The antibody Fv covered a surface of a DsrE family protein from Chloroflexota where two stretches of helix and loop met, one bearing aromatic side chains and the other largely polar and charged. Every structure and binding outcome here was computed rather than measured.

Target: MGQVMIHLSRGKEDVERATLAFVVANAGLTAGQDSTILLTLDAVWLATQGYTDGMQASDFAPLSNVISGFIANGGKVWVCGACAKPRAIDASHLIEGATMVGAVAAVEALVGGAQTLSF

Starting Fv: VH: QVQLVQSGAEVKKPGASVKVSCKASGYTSKYDIINWVRQAPGQGLEWMGWIVIAHGFTNYAQKVQGRVTMTADTSTSTAYMDLRSLRSDDTAVYYCARQDADDTGDALDVWGQGTTVTVSS VL: DIVMTQTPLSLSVTPGQPASISCKSSQSLLYKNGETYLYWYLQKPGQPPQLLIYKVSNRASGVPDRFSGSGSGTDFTLKISRVEAEDVGIYYCMQALGMRRTFGQGTKVEIK

Here is the predicted structure of the unmutated complex.
Amino acid sequence: MGQVMIHLSRGKEDVERATLAFVVANAGLTAGQDSTILLTLDAVWLATQGYTDGMQASDFAPLSNVISGFIANGGKVWVCGACAKPRAIDASHLIEGATMVGAVAAVEALVGGAQTLSF
Amino acid sequence: QVQLVQSGAEVKKPGASVKVSCKASGYTSKYDIINWVRQAPGQGLEWMGWIVIAHGFTNYAQKVQGRVTMTADTSTSTAYMDLRSLRSDDTAVYYCARQDADDTGDALDVWGQGTTVTVSS
Amino acid sequence: DIVMTQTPLSLSVTPGQPASISCKSSQSLLYKNGETYLYWYLQKPGQPPQLLIYKVSNRASGVPDRFSGSGSGTDFTLKISRVEAEDVGIYYCMQALGMRRTFGQGTKVEIK
């Protein structure tokens, strides 16, 4: 079983990009892989409770549904702690299934063979 | 260093609306979170909600959901709380308070001076 | 919503004597990251509230060491080792677990 790490650095400013990143991350699960999405910069807000309410790109499902589906299918949502802290995002603000991580966790996944695609 | 200065007292009739402002001065961050807390005469503190200035992302207390709108102007570092369909039991002092991003985590570390809103017929 | 219950609602204290205020939450304030989201505020007469204690036991900047917080899970205590005249006011506990906040009813501390 391989590892896929999708990196997303855009949030509300580009709802289609954010949605596509989660769709691709979920496709990794459908393909039988471990799949993690790493949120950095303003994308970290996407993992906060209620932030994605009303976010929907044309021709996609609502983003909150796409995210919750990814998590329900066993996907991992990693939130960059260094990005969350200056944004006053506390770990208790995160949606169920999201985890604060530091840079070491991402580097360890890459060294361990995780394949990445950035959005 | 950071100070929160609120708009002046308001007297309103039932059914009207009130908009209270909260201007941050000193060192500020676009990610500052401003909480609104009210206190009716002789009563305790009641949290109303908060807003992230940079994004306009809000969370409201269930009791005021549907009647309150919080907005912000990042260019002036000013948060606003608009309460509609006022009732006499909305008479209170309304405070804004900053939620610090630092190690105090979710603490309300800086408070405005308060704005008295009186709702009477 | 998490309900916060303070006892007593009023205290009359001889200067120099200790005071103790209890705060109980309707559910645990401990989050899986090991942090407990319980805060204490003092509202002196005619003033806005001010932060005293954050995350159970940490004193905010400028708060005298006669103030201490303790507790875990659902049961929390604020202690004042020697009450002084400037400590008069209403003390509030607050929970901040997650996106919402709730305050206790307040405890009025007076000098007798």
């Amino acid at each position: 079983m391989g590892q896929v790490m999708i990196h997303l650095s855009r949030g509300k400013e580009d709802v289609e990009r954010a949605t596509l990143a989660f769709v691709v991350a979920n496709a990794g699960l459908t393909a039988g892989q471990d799949s993690t999405i790493l949120l950095t910069l303003d994308a970290v807000w996407l993992a906060t409770q209620g932030y994605t309410d009303g976010m929907q790109a044309s021709d996609f499902a609502p983003l909150s549904n796409v995210i919750s589906g990814f998590i329900a299918n066993g996907g991992k949502v990693w939130v960059c702690g260094a990005c969350a802290k200056p944004r006053a995002i506390d770990a208790s603000h995160l949606i169920e299934g999201a985890t604060m991580v530091g840079a070491v966790a991402a580097v360890e996944a890459l060294v361990g063979g995780a394949q990445t695609l950035s959005f | 260093q950071v100070q929160l200065v609120q708009s002046g007292a308001e007297v309103k009739k039932p059914g009207a609306s009130v908009k209270v402002s909260c201007k941050a001065s000193g060192y500020t961050s676009k990610y500052d979170i401003i909480n609104w807390v009210r206190q009716a005469p002789g009563q305790g503190l009641e949290w109303m909600g908060w807003i992230v200035i940079a994004h306009g992302f809000t969370n409201y207390a269930q009791k005021v959901q549907g009647r309150v709108t919080m907005t912000a102007d990042t260019s002036t570092s000013t948060a606003y709380m608009d309460l509609r369909s006022l009732r006499s039991d909305d008479t209170a002092v309304y405070y804004c308070a900053r939620q610090d991003a630092d190690d105090t985590g979710d603490a309300l570390d800086v408070w405005g001076q308060g704005t008295t809103v009186t709702v009477s017929s | 919503d998490i309900v916060m219950t303070q006892t007593p609602l009023s205290l009359s204290v001889t200067p120099g004597q200790p005071a103790s205020i209890s705060c109980k939450s309707s559910q645990s304030l401990l989050y899986k990251n090991g942090e407990t989201y319980l805060y204490w505020y003092l509202q002196k007469p005619g003033q806005p509230p001010q932060l005293l204690i954050y995350k159970v036991s940490n004193r905010a900047s400028g708060v005298p060491d006669r103030f201490s917080g303790s507790g875990s899970g659902t049961d929390f205590t604020l202690k004042i080792s020697r009450v002084e005249a400037e400590d008069v006011g209403i003390y509030y506990c607050m929970q901040a677990l997650g996106m919402r906040r709730t305050f206790g009813q307040g405890t009025k501390v007076e000098i007798k």

The aromatic stretch included target Trp45 and Tyr51, and the polar stretch ran from target Lys85 to Glu96. Binder residues are marked VH or VL, and numbering is sequential along each chain. Each candidate was built on, and compared with, the best design so far, called the parent sequence.

## Candidate 1

VH p.His55Ile with p.Phe57Ile was predicted to impair binding severely. In the parent's CDR-H2, VH His55 hydrogen-bonded to target Trp45, while VH Phe57 lay against target Trp45, Gly50 and Tyr51. The candidate could not be placed reliably, but branched aliphatic side chains were probably poor substitutes for rings on this aromatic patch.

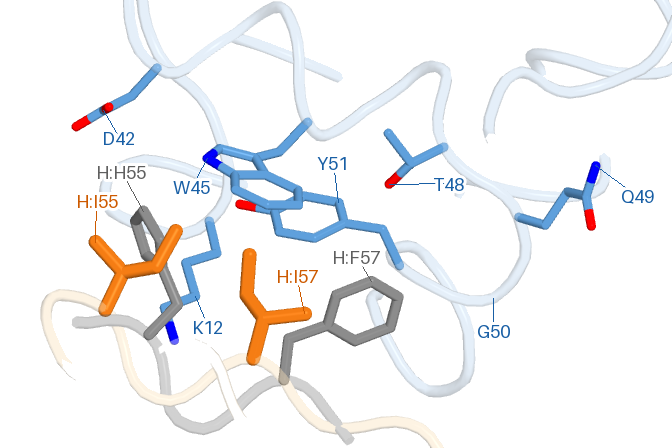
VH p.His55Ile and p.Phe57Ile near target Trp45 and Tyr51, with old side chains gray, new ones orange and target residues blue. The close-ups each come from a single predicted structure, whose polar contacts are dashed; a bond that most other predictions lack is treated as absent in the text.

## Candidate 2

Combining VH p.His55Phe and p.Phe57Ser with VL p.Lys55Gly greatly impaired predicted binding. No dependable bound structure emerged. VL Lys55 had only grazed target Asp90, so suspicion fell on CDR-H2, where a phenyl ring at VH 55 apparently could not compensate for the one removed from VH 57.

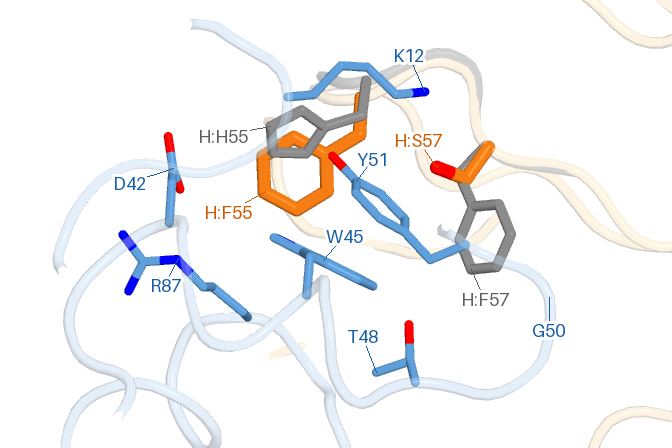
VH p.His55Phe and p.Phe57Ser overlaid on the parent's pose, near target Trp45, Gly50 and Tyr51.

## Candidate 3

VH p.Asn59Phe plus VL p.Tyr31Arg and p.Arg101Asn was also predicted to impair binding sharply, leaving the pose uncertain. VH Asn59 and VL Arg101 had been marginal contacts, whereas VL Tyr31 had covered target Ala91 and Ser92 and hydrogen-bonded to the Ala91 backbone. Losing that tyrosine was a plausible cause, though not an isolated one.

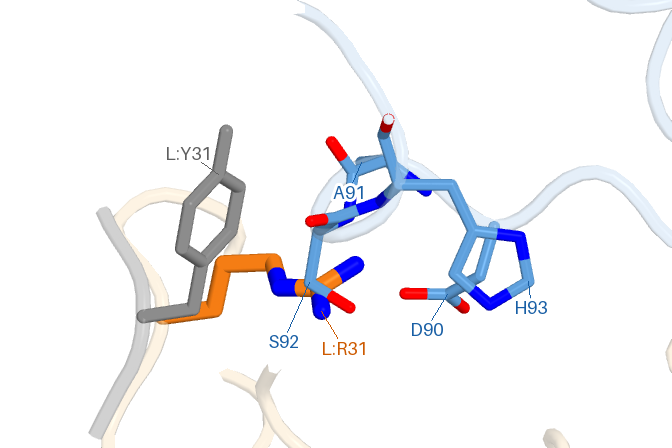
VL p.Tyr31Arg superimposed on the parent's pose, beside target Ala91 and Ser92.

## Candidate 4

With VH p.Phe57Val, VH p.Asp106Glu and VL p.Tyr31Arg, modelled binding was badly impaired. The new contacts could not be established. The mutations removed an aromatic ring from each end of the site, and glutamate preserved the negative charge that VH Asp106 had held near target Asp90.

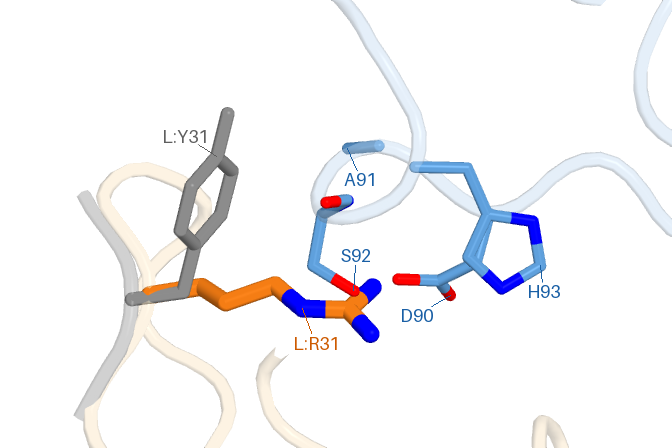
VL p.Tyr31Arg laid onto the parent's pose, with target Asp90 through His93.

## Candidate 5

VH p.Ala101Ser and p.Asp106Asn, both in CDR-H3, were predicted to improve binding. VH Ser101 rested on target Ala88 as alanine had. VH Asn106 kept the hydrogen bond to target His93 and settled against target Asp90, probably relieving repulsion between the carboxylates. VH His55 also gained contact with target Tyr51. This became the parent sequence.

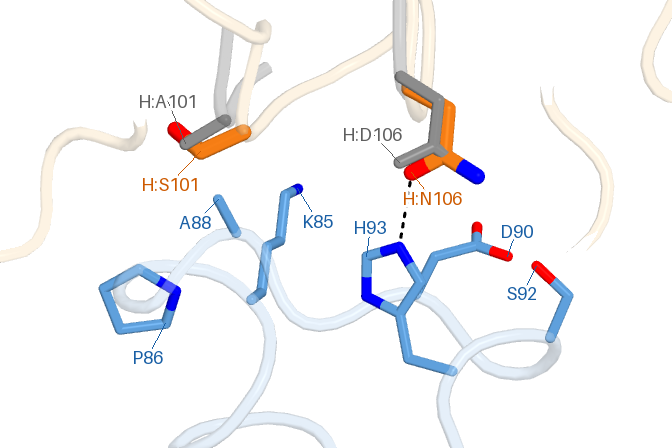
VH p.Ala101Ser and p.Asp106Asn with target Ala88, Asp90 and His93.

## Candidate 6

A large impairment of binding was predicted for VL p.Tyr31Trp with p.Gly98Leu. In the parent, VL Tyr31 had bonded to the target Ala91 backbone, and the VL Gly98 backbone to target Ser92. Larger residues may have crowded this corner, although no trustworthy pose was available to show it.

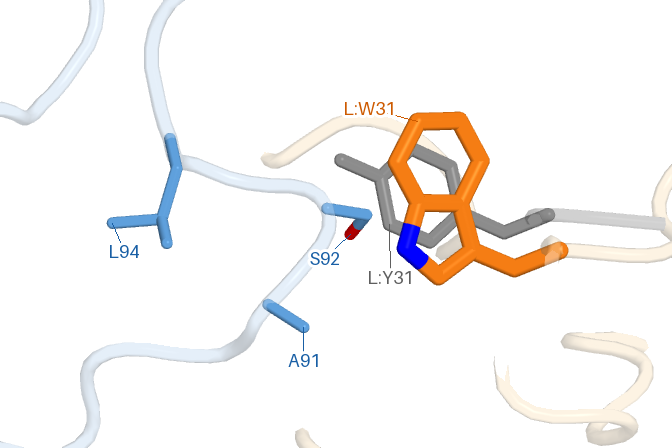
VL p.Tyr31Trp overlaid on the parent's pose, near target Ala91, Ser92 and Leu94.

## Candidate 7

VH p.Asn106Val with VL p.Gly98Glu impaired computed binding. Valine still touched target Asp90 and His93, but its side chain could not hydrogen-bond. The bond from VL 98 to target Ser92 disappeared, as did that from VH Tyr31 to target Asp42. New bonds from VH Gln99 to the target Ala88 backbone and from the VL Ala96 backbone to target His93 evidently did not compensate.

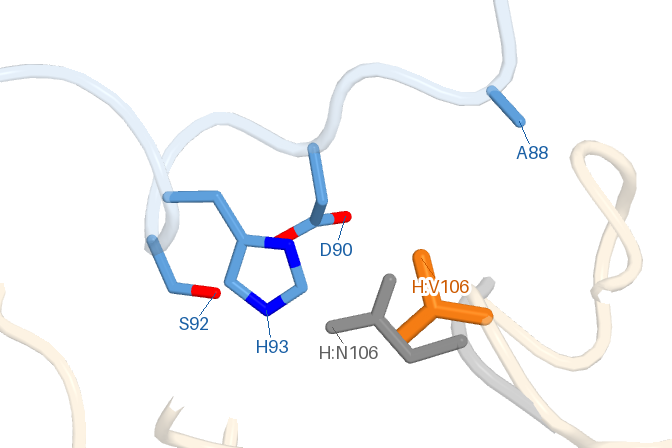
VH p.Asn106Val among target Asp90, Ser92 and His93.

## Candidate 8

On its own, VH p.His55Asn was predicted to improve binding, and it was carried forward. Histidine had by now been pressing on target Trp45 and Tyr51 and hydrogen-bonding to Tyr51, while asparagine only brushed them. Elsewhere, VH Tyr31 gained contact with target Pro86. The smaller residue may have let the Fv settle differently, since the local contacts did not explain the gain.

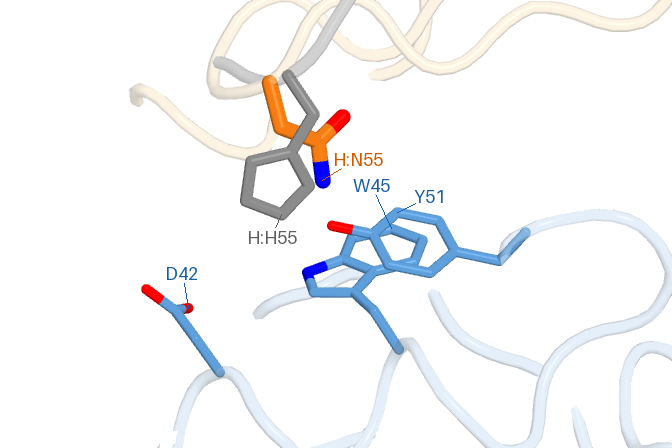
VH p.His55Asn beside target Asp42, Trp45 and Tyr51.

## Candidate 9

VH p.Asp32Leu, VH p.Gln99Thr and VL p.Arg101Ser together improved predicted binding and entered the parent sequence. VH 32 made no lasting target contact before or after. The shorter side chains at VH 99 and VL 101 withdrew from target His93, which gained a hydrogen bond to the VL Gly98 backbone. Extra room around that histidine may have helped, but no single mutation could be credited.

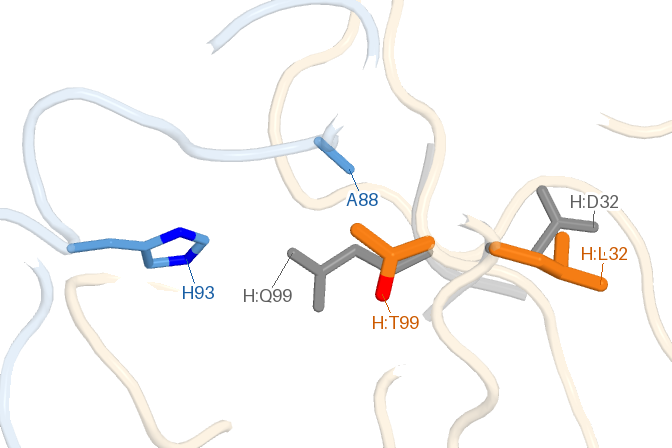
VH p.Gln99Thr and p.Asp32Leu with target Ala88 and His93.

## Candidate 10

VL p.Tyr31His left predicted binding essentially unchanged and was not kept. Histidine still covered target Ala91 and Ser92, without tyrosine's hydrogen bond. VL Asn33 gained contact with target Ala91, while VL Gly98 lost its bonds to target Ser92 and His93. A modestly sized ring thus seemed to matter more than the hydroxyl.

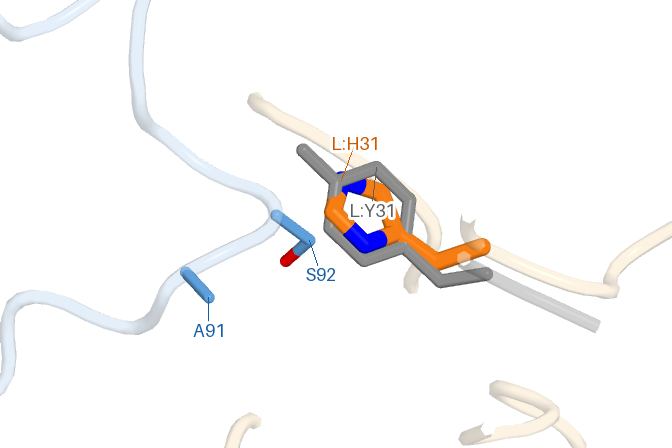
VL p.Tyr31His next to target Ala91 and Ser92.

## Candidate 11

The pair VH p.Asp100Ser and p.Thr104Ser was predicted to improve binding and was adopted. VH 100 skimmed target Ala88 in both designs, and VH 104 had no persistent partner in either. The contacts offered no explanation.

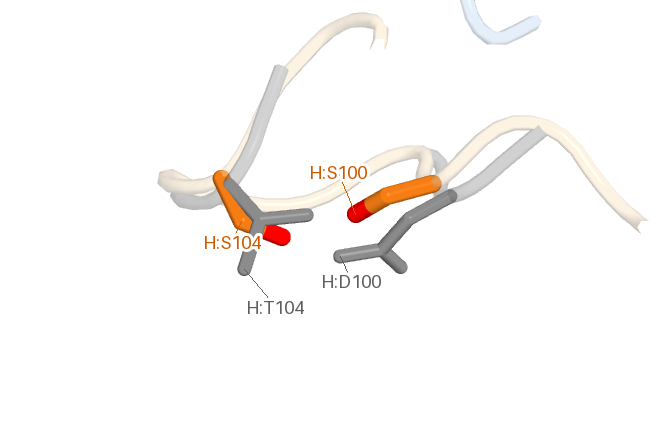
VH p.Asp100Ser and p.Thr104Ser, with no target residue near enough to draw.

## Candidate 12

VH p.Asn106His with VL p.Gly98Gln strongly impaired modelled binding. VH Asn106 had been hydrogen-bonding to target Ser92 and His93, whereas histidine merely leaned on target Asp90 and His93. The VL 98 backbone held on to target His93 but released Ser92. The loss of that serine's partners may have contributed.

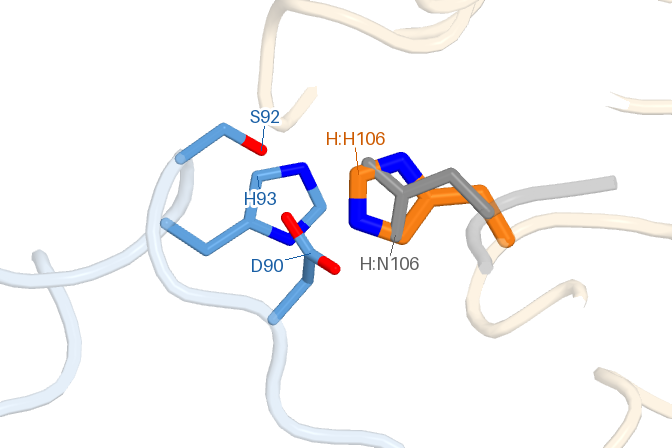
VH p.Asn106His facing target Asp90, Ser92 and His93.

## Candidate 13

For VH p.Ser101Tyr with VL p.Tyr37Asn, binding was predicted to be far weaker. The new tyrosine reached target Pro86 as well as Ala88, but VL Asn37 scarcely met target Asp90 and Ser92, where VL Tyr37 had covered both and bonded to Asp90. VH Asn106 traded its bond with target Ser92 for one with Asp90, and VL Glu35 came close to that same carboxylate. Disruption around target Asp90 seemed the likelier cause.

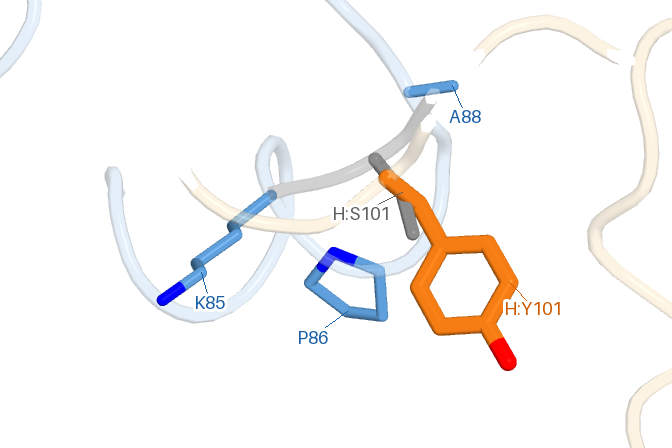
VH p.Ser101Tyr near target Lys85, Pro86 and Ala88.

## Candidate 14

VH p.Tyr31Asp and p.Ser101Gly made no appreciable difference to predicted binding, so the parent sequence stayed. VH Asp31 retained contact with target Pro86 but gave up tyrosine's packing and hydrogen bond with target Arg87. VH Gly101 only grazed target Lys85 and Ala88. This part of the interface appeared tolerant, unless the mutations offset each other.

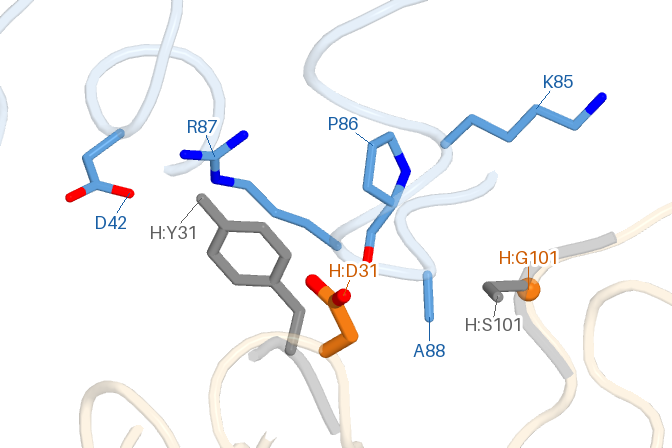
VH p.Tyr31Asp and p.Ser101Gly with target Pro86, Arg87 and Ala88.

## Candidate 15

Restoring starting residues through VH p.Asn55His, p.Thr99Gln and p.Asn106Asp was predicted to impair binding greatly. VH His55 again engaged target Trp45 and Tyr51, VH Gln99 brushed target His93, and VH Ser101 reached target Pro86. VH Asp106, however, lost the bond to target Ser92 and returned a negative charge beside Asp90. The result fitted the proposed repulsion without isolating it.

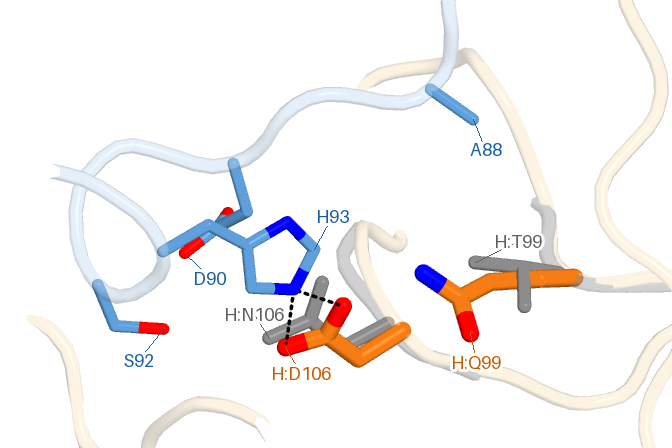
VH p.Asn106Asp and p.Thr99Gln near target Ala88, Asp90, Ser92 and His93.

## Candidate 16

The lone reversion VH p.Ser101Ala was predicted to leave binding about the same, and serine was retained. Either residue sat against target Ala88. This suggested that VH p.Asp106Asn had driven the gain in candidate 5, although the background had since changed.

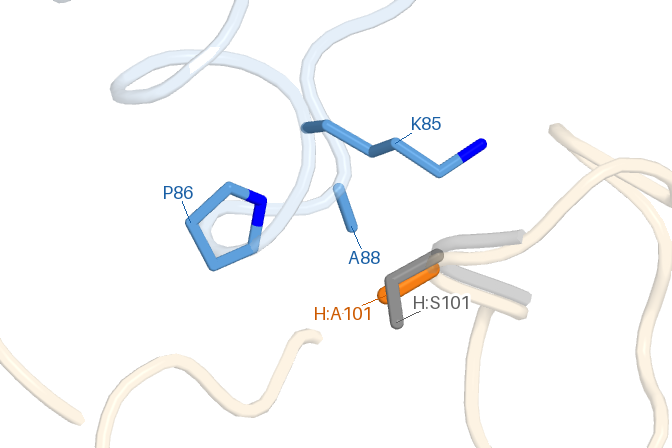
VH p.Ser101Ala beside target Lys85, Pro86 and Ala88.

## Final design

Candidate 11 was the best overall, with predicted binding greatly improved over the start and a confidently modelled interface. It carried VH p.Asp32Leu, p.His55Asn, p.Gln99Thr, p.Asp100Ser, p.Ala101Ser, p.Thr104Ser and p.Asp106Asn, plus VL p.Arg101Ser. Its model also showed salt bridges from unmutated residues, VH Asp103 to target Lys85 and VL Lys32 to target Glu96.

Final Fv: VH: QVQLVQSGAEVKKPGASVKVSCKASGYTSKYLIINWVRQAPGQGLEWMGWIVIANGFTNYAQKVQGRVTMTADTSTSTAYMDLRSLRSDDTAVYYCARTSSDDSGNALDVWGQGTTVTVSS VL: DIVMTQTPLSLSVTPGQPASISCKSSQSLLYKNGETYLYWYLQKPGQPPQLLIYKVSNRASGVPDRFSGSGSGTDFTLKISRVEAEDVGIYYCMQALGMRSTFGQGTKVEIK

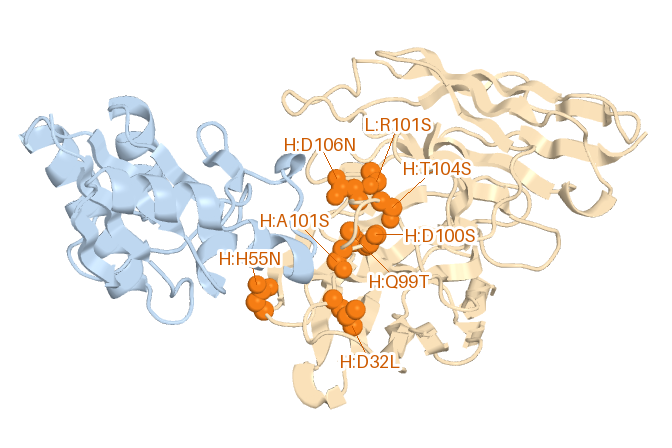
The whole final complex, with the target pale blue, the binder pale orange and side chains that differ from the start as orange spheres.

## What the predictions favored

The predictions favored aromatic side chains across the site: VH Phe57 on target Trp45 and Tyr51, tyrosine or histidine at VL 31 over target Ala91 and Ser92, and VL Tyr37 at target Asp90. Around target Asp90, Ser92 and His93, they preferred neutral hydrogen bonding from VH Asn106 and the VL Gly98 backbone. Compact polar residues suited VH 55, 99 and 100, while VH 101 accepted serine or alanine.

Changes to avoid, inferred from combined mutations, were removing those rings, enlarging VL Gly98, and placing an acidic, hydrophobic or bulkier residue at VH 106. Predicted binding generally benefited more from trimming side chains and shedding negative charge near the site than from adding bulk.